Biochemist: The target is Group-specific protein from Bacillus: MNTTQNMQKERIKEELIRFCKEGVYTDGFNAEFQEELIKNADKIADILISDECQVDMDNLKDEIEDAIRVYVLLR

The starting nanobody, numbered sequentially along its chain, is: QLQLVESGGGLVQAGGSLRLSCTASGSIYPTGWFRQGPGKEREFVAYIFRSGGGAYYADSVKGRFTISRDNAKNTLYLQMNSLKSEDTAVYYCAAGSRENLKAPSVWGKGTRVTVSS

Structural biologist: Every structure and outcome here is predicted, and none comes from a binding measurement.

Biochemist: Round one is Y47->N. Binder Y47 hydrogen-bonds to target D66 and lies against D66, R69, V70 and L73. Is the replacement predicted to strengthen or weaken binding?

Structural biologist: It is predicted to weaken it, so the starting design remains the template, our best so far. No reliable pose emerges, but asparagine is probably too small to cover that stretch of helix.

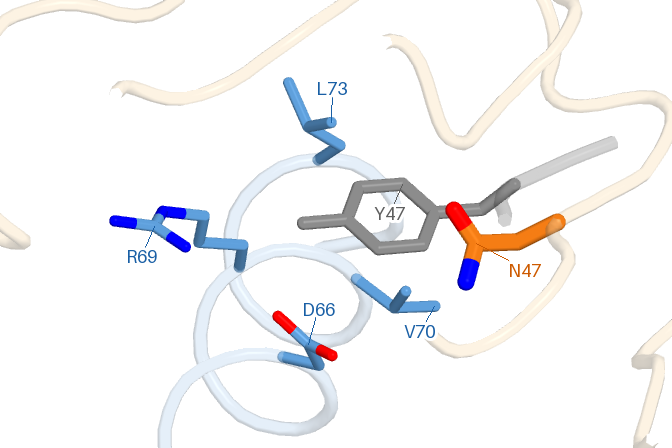
Y47->N, with the old side chain gray, the new one orange, and target D66, R69, V70 and L73 blue. These views use one predicted model apiece and draw its polar contacts as dashes; only those that persist from model to model count as bonds in the text.

Biochemist: Binder E99 sits near the like charge of target D27. How does E99->L rank against the template?

Structural biologist: They look equivalent in the predictions. Leucine rests against D27, and the repulsion it removes apparently costs little. Ties leave the template unchanged.

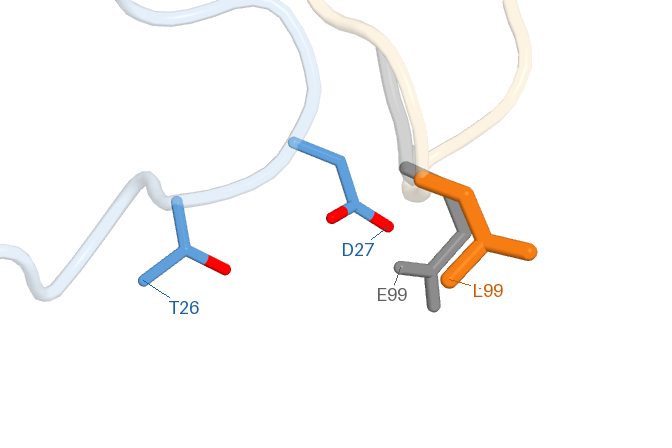
E99->L beside target T26 and D27.

Biochemist: Binder F49 contacts target L48, C53, D66 and A67. Is F49->H an improvement?

Structural biologist: No, it's a predicted step backward, with no dependable pose. Polar histidine may suit this partly greasy patch poorly.

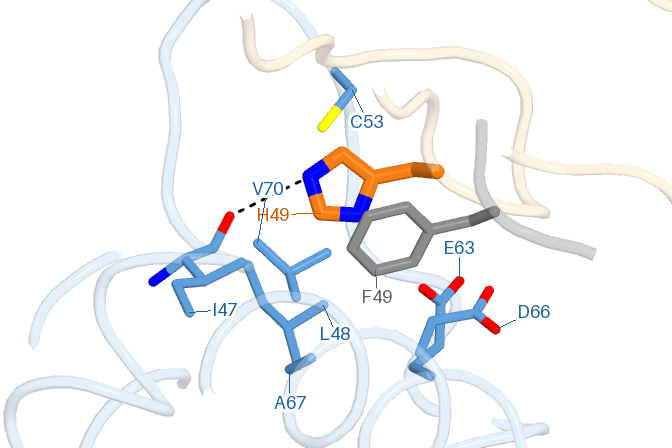
F49->H near target L48, C53, D66 and A67.

Biochemist: Should Y47->M, replacing the ring against target D66, R69, V70 and L73, strengthen or weaken binding?

Structural biologist: It is expected to weaken it. The placement is uncertain, but methionine offers neither a flat ring nor a hydroxyl for D66, and either could matter.

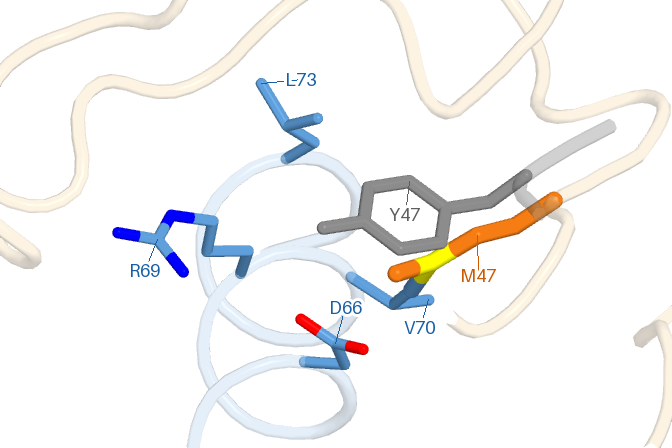
Y47->M with target D66, R69, V70 and L73.

Biochemist: Binder Y56 leans on target I47, V70 and L74, while binder E99 neighbours target D27. Which binds more strongly, Y56->L + E99->H or the template?

Structural biologist: The template, by prediction. The variant has no trustworthy pose. Losing the ring's hydrophobic coverage is a plausible cause, but the two replacements cannot be separated.

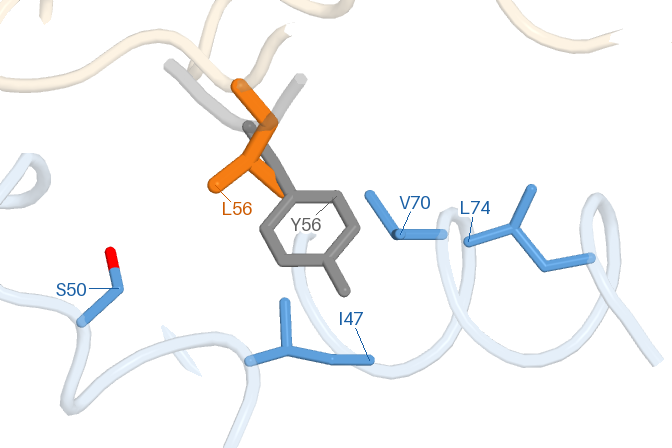
Y56->L with target I47, S50, V70 and L74.

Biochemist: Does Y47->L improve on the tyrosine spanning target D66, R69, V70 and L73?

Structural biologist: No, computed binding falls, and the pose is unresolved. Hydrophobicity alone seems insufficient here.

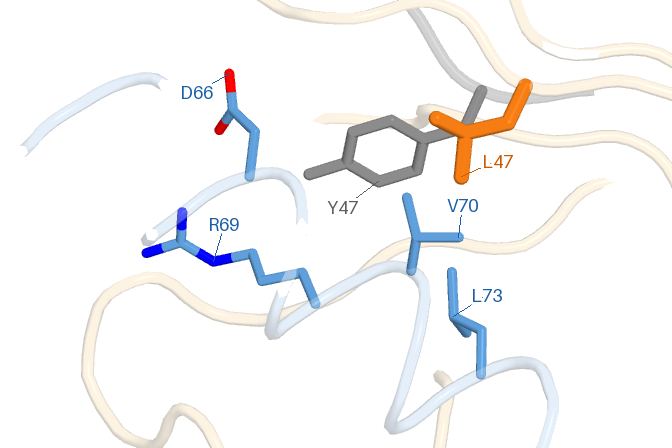
Y47->L with target D66, R69, V70 and L73.

Biochemist: Binder S51 hydrogen-bonds to target E63. Is S51->R predicted to tighten or loosen binding?

Structural biologist: It is predicted to tighten it, and joins the template. Arginine forms salt bridges with target D56 and D62, hydrogen-bonds to N59 and still touches E63. Its reach and positive charge likely suit this acidic patch, outweighing a lost backbone hydrogen bond from binder N100 to target R69.

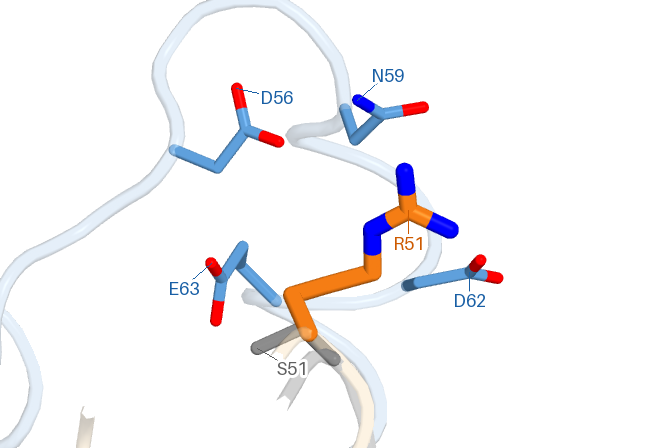
S51->R among target D56, N59, D62 and E63.

Biochemist: Binder F49 now touches target L48, D66, A67 and V70. Where does F49->P rank?

Structural biologist: The template is predicted to bind far more strongly. There is no credible pose to inspect, but proline removes both the ring and a backbone NH, and may distort the binder's strand.

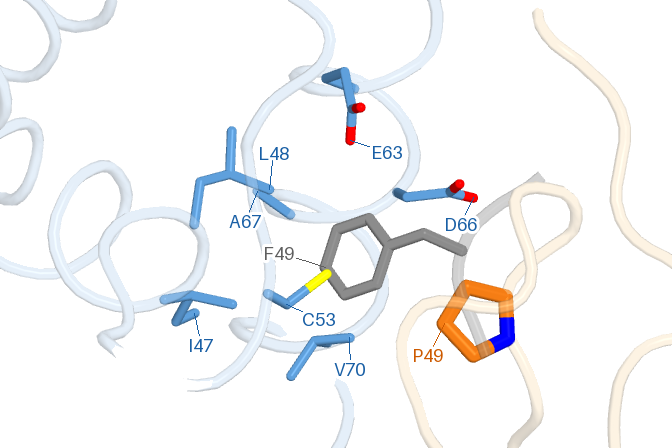
F49->P near target L48, D66, A67 and V70.

Biochemist: Binder G96 only grazes target R69. Is G96->Y an improvement?

Structural biologist: Yes, a large predicted one, and it is carried forward. Tyrosine lies against R69, probably filling space that glycine leaves empty, and it may also stiffen the loop. Binder N100 regains its bond to target R69, and binder F44 takes over from Y47 against target L73, though binder R51 loses its bridge to target D56.

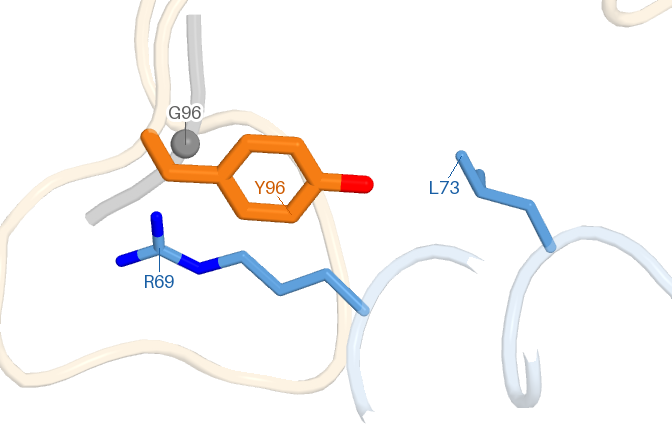
G96->Y beside target R69 and L73.

Biochemist: Binder G52 makes no lasting target contact. Does G52->S strengthen or weaken binding?

Structural biologist: Neither; predicted binding stays about the same. Serine hydrogen-bonds to target E63 through its backbone and side chain, perhaps merely replacing bonds to water.

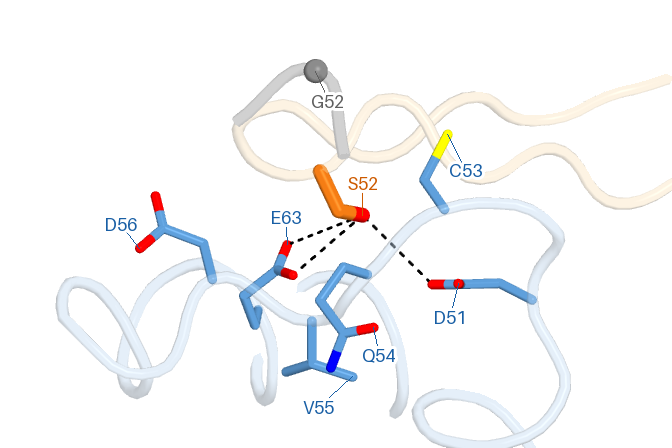
G52->S near target C53, Q54 and E63.

Biochemist: Binder R50 forms salt bridges with target D62, E65 and D66. Binder K102 bonds to the backbone of target G28 and rests on F33. How does R50->S + K102->A compare with the template?

Structural biologist: The template is modelled as stronger. Serine hydrogen-bonds to target D66 but makes no salt bridges, and alanine only brushes target V72. Either loss could be responsible.

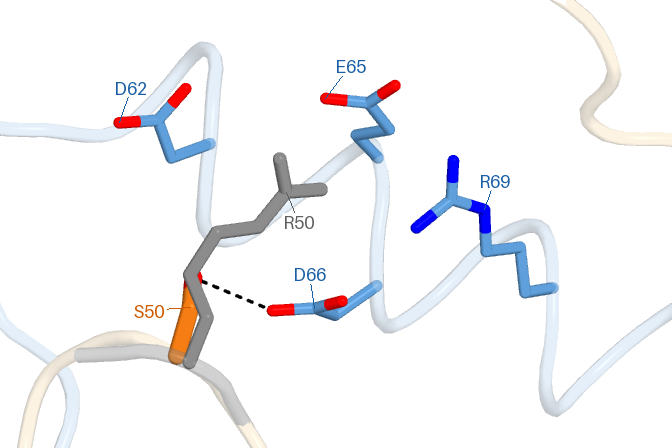
R50->S with target D62, E65, D66 and R69.

Biochemist: Binder F49 meets target L48, D66, A67 and V70, while binder G52 has no steady partner. Is F49->L + G52->S an improvement?

Structural biologist: Yes, a predicted improvement, and both enter the template. Leucine contacts target D66, and serine skims C53, Q54 and E63. Binder Y47 regains target L73, binder Y56 bonds to the backbone of target I47, and binder N100 meets target D27. Since serine alone is neutral, the smaller leucine may help its neighbours settle, possibly with serine's assistance.

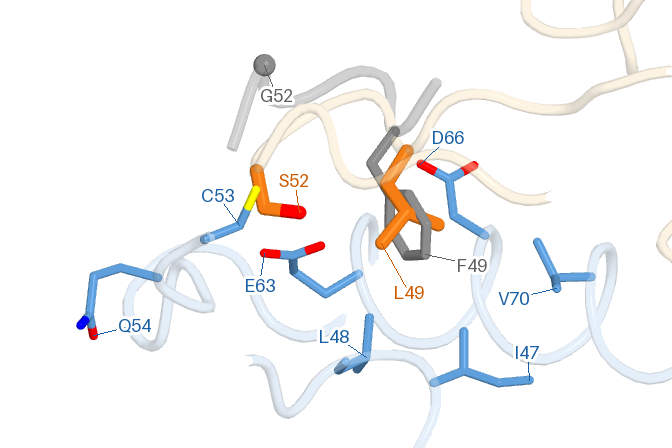
F49->L + G52->S near target I47, C53, Q54, E63 and D66.

Biochemist: Given those light contacts of binder S52, and binder N100 against target D27, should S52->N + N100->Y strengthen or weaken binding?

Structural biologist: Neither, by prediction. Asparagine contacts target C53 and bonds to E63, while tyrosine keeps D27 and makes a backbone bond to R69. The added contacts bring no evident benefit.

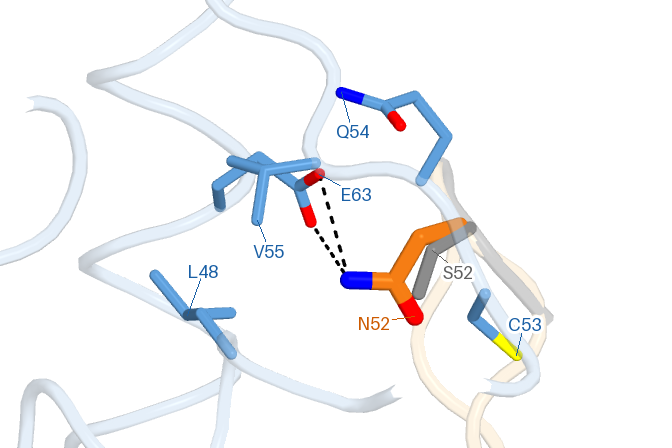
S52->N near target C53, Q54 and E63.

Biochemist: Binder A55 has no consistent target contact. How does A55->T rank?

Structural biologist: It is computed to match the template, probably because threonine finds no partner either.

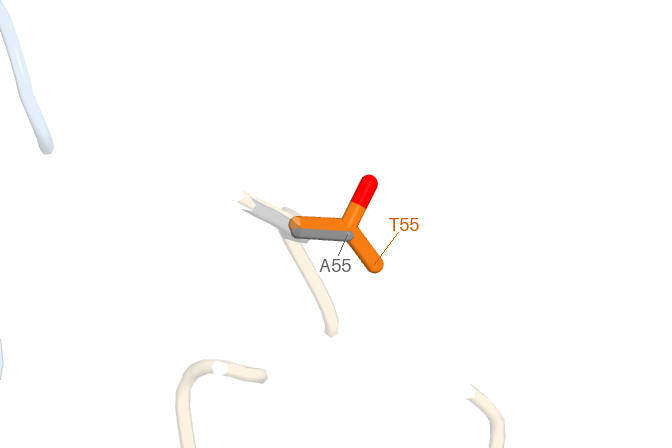
A55->T, with no target residue close enough to draw.

Biochemist: Binder L101 nestles among target Y25, F29, E65, I68 and R69, and binder K102 touches target G28 and F33. Is L101->F + K102->R an improvement?

Structural biologist: No, it's predicted to be on par. Phenylalanine trades target Y25 and R69 for F19 and F33, while arginine keeps lysine's contacts. Similar chemistry seems to do a similar job.

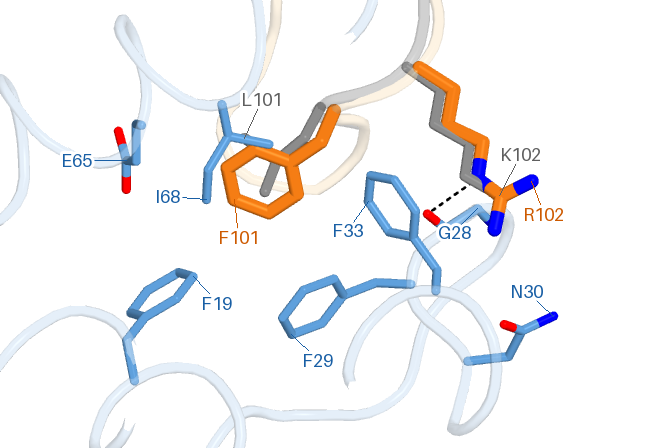
L101->F + K102->R among target F19, G28, F29, F33, E65 and I68.

Biochemist: In this template, binder Y47 bonds to target D66 and covers R69, V70 and L73. Does Y47->N strengthen or weaken binding here?

Structural biologist: It is predicted to weaken it. Asparagine retains only L73, and binder R50 loses its bridge to target E65 and hydrogen bonds to D62 and D66. The tyrosine may therefore also support neighbouring interactions.

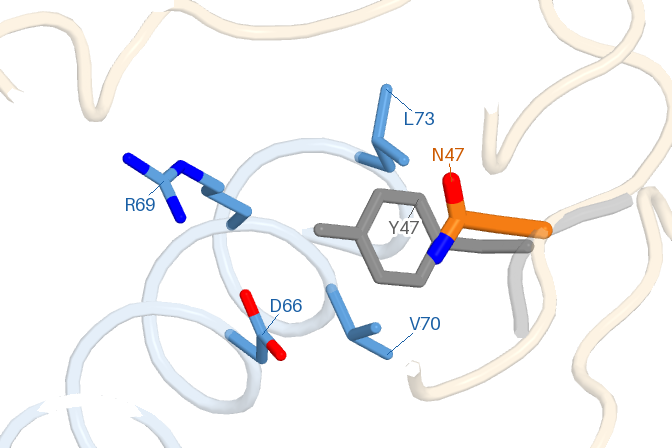
Y47->N with target D66, R69, V70 and L73.

Biochemist: Binder E99 just skirts target Y25, T26 and D27. Which is stronger, E99->D or the template?

Structural biologist: They look equivalent as modelled. Aspartate makes backbone hydrogen bonds with target T26 while binder N100 leaves target D27, perhaps an even trade.

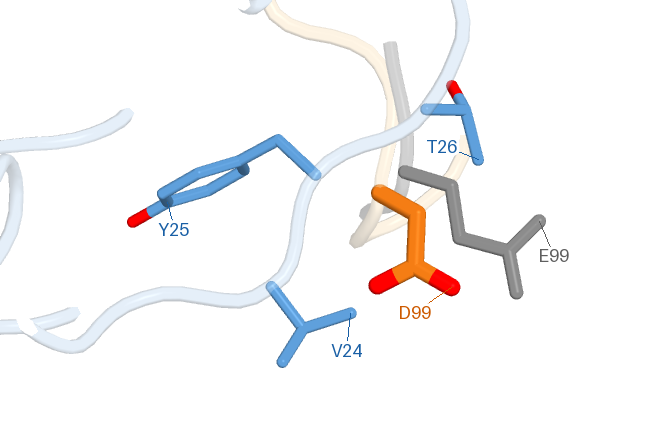
E99->D beside target V24, Y25 and T26.

Biochemist: Binder I28 has no stable contact with the target. Is I28->T an improvement?

Structural biologist: No, predicted binding is level. Threonine also stays unengaged, so the position probably matters little to the interface.

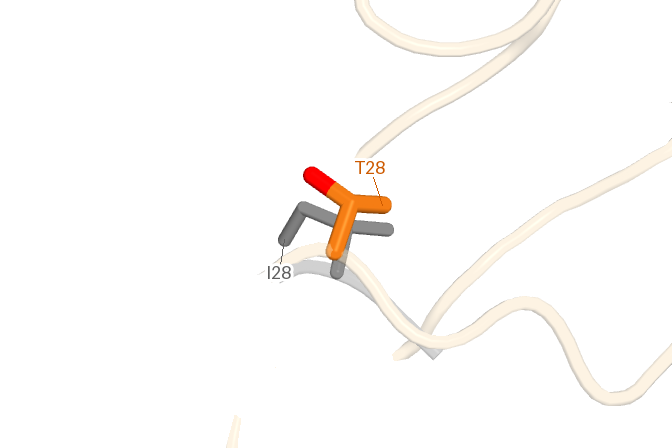
I28->T, with no target residue near enough to show.

Biochemist: Binder L49 touches target D66, and binder G54 hardly reaches target C53. Should L49->F + G54->S strengthen or weaken binding?

Structural biologist: It is expected to weaken it. Phenylalanine adds target L48, E63, A67 and V70, and serine meets C53, so the contacts don't explain the decline. Crowding from either replacement is possible.

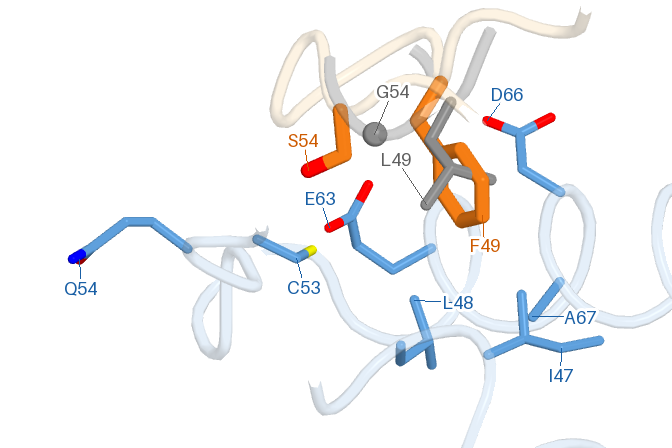
L49->F + G54->S near target L48, C53, E63, D66 and A67.

Biochemist: Which design is best overall?

Structural biologist: The one carrying F49->L + S51->R + G52->S + G96->Y, predicted to bind far better than the start: QLQLVESGGGLVQAGGSLRLSCTASGSIYPTGWFRQGPGKEREFVAYILRRSGGAYYADSVKGRFTISRDNAKNTLYLQMNSLKSEDTAVYYCAAYSRENLKAPSVWGKGTRVTVSS

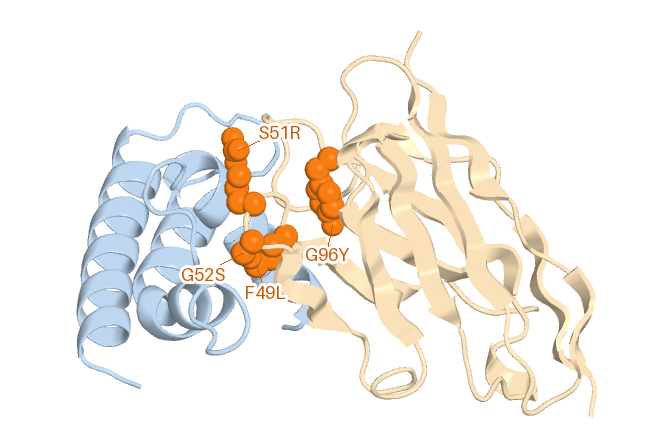
The final complex, with the target pale blue, the binder pale orange and side chains differing from the start as orange spheres.

Biochemist: What does this target want from a binder?

Structural biologist: The predictions favor tyrosines at binder positions 47 and 96, against the target helix bearing R69, and arginine at binder 51, facing the acidic patch around target D62. At binder 49 they favor leucine, at least alongside S52.

Evidence from paired replacements is less direct, but supports keeping binder R50 among the target's carboxylates, Y56 on its hydrophobic patch, a bulky nonpolar residue at 101 and a long positive one at 102. Binder positions 28, 55 and 99 seem tolerant.

The predictions disfavor asparagine, methionine or leucine at binder 47, and histidine or especially proline at 49. They also give no reason to assume that extra contacts alone strengthen binding.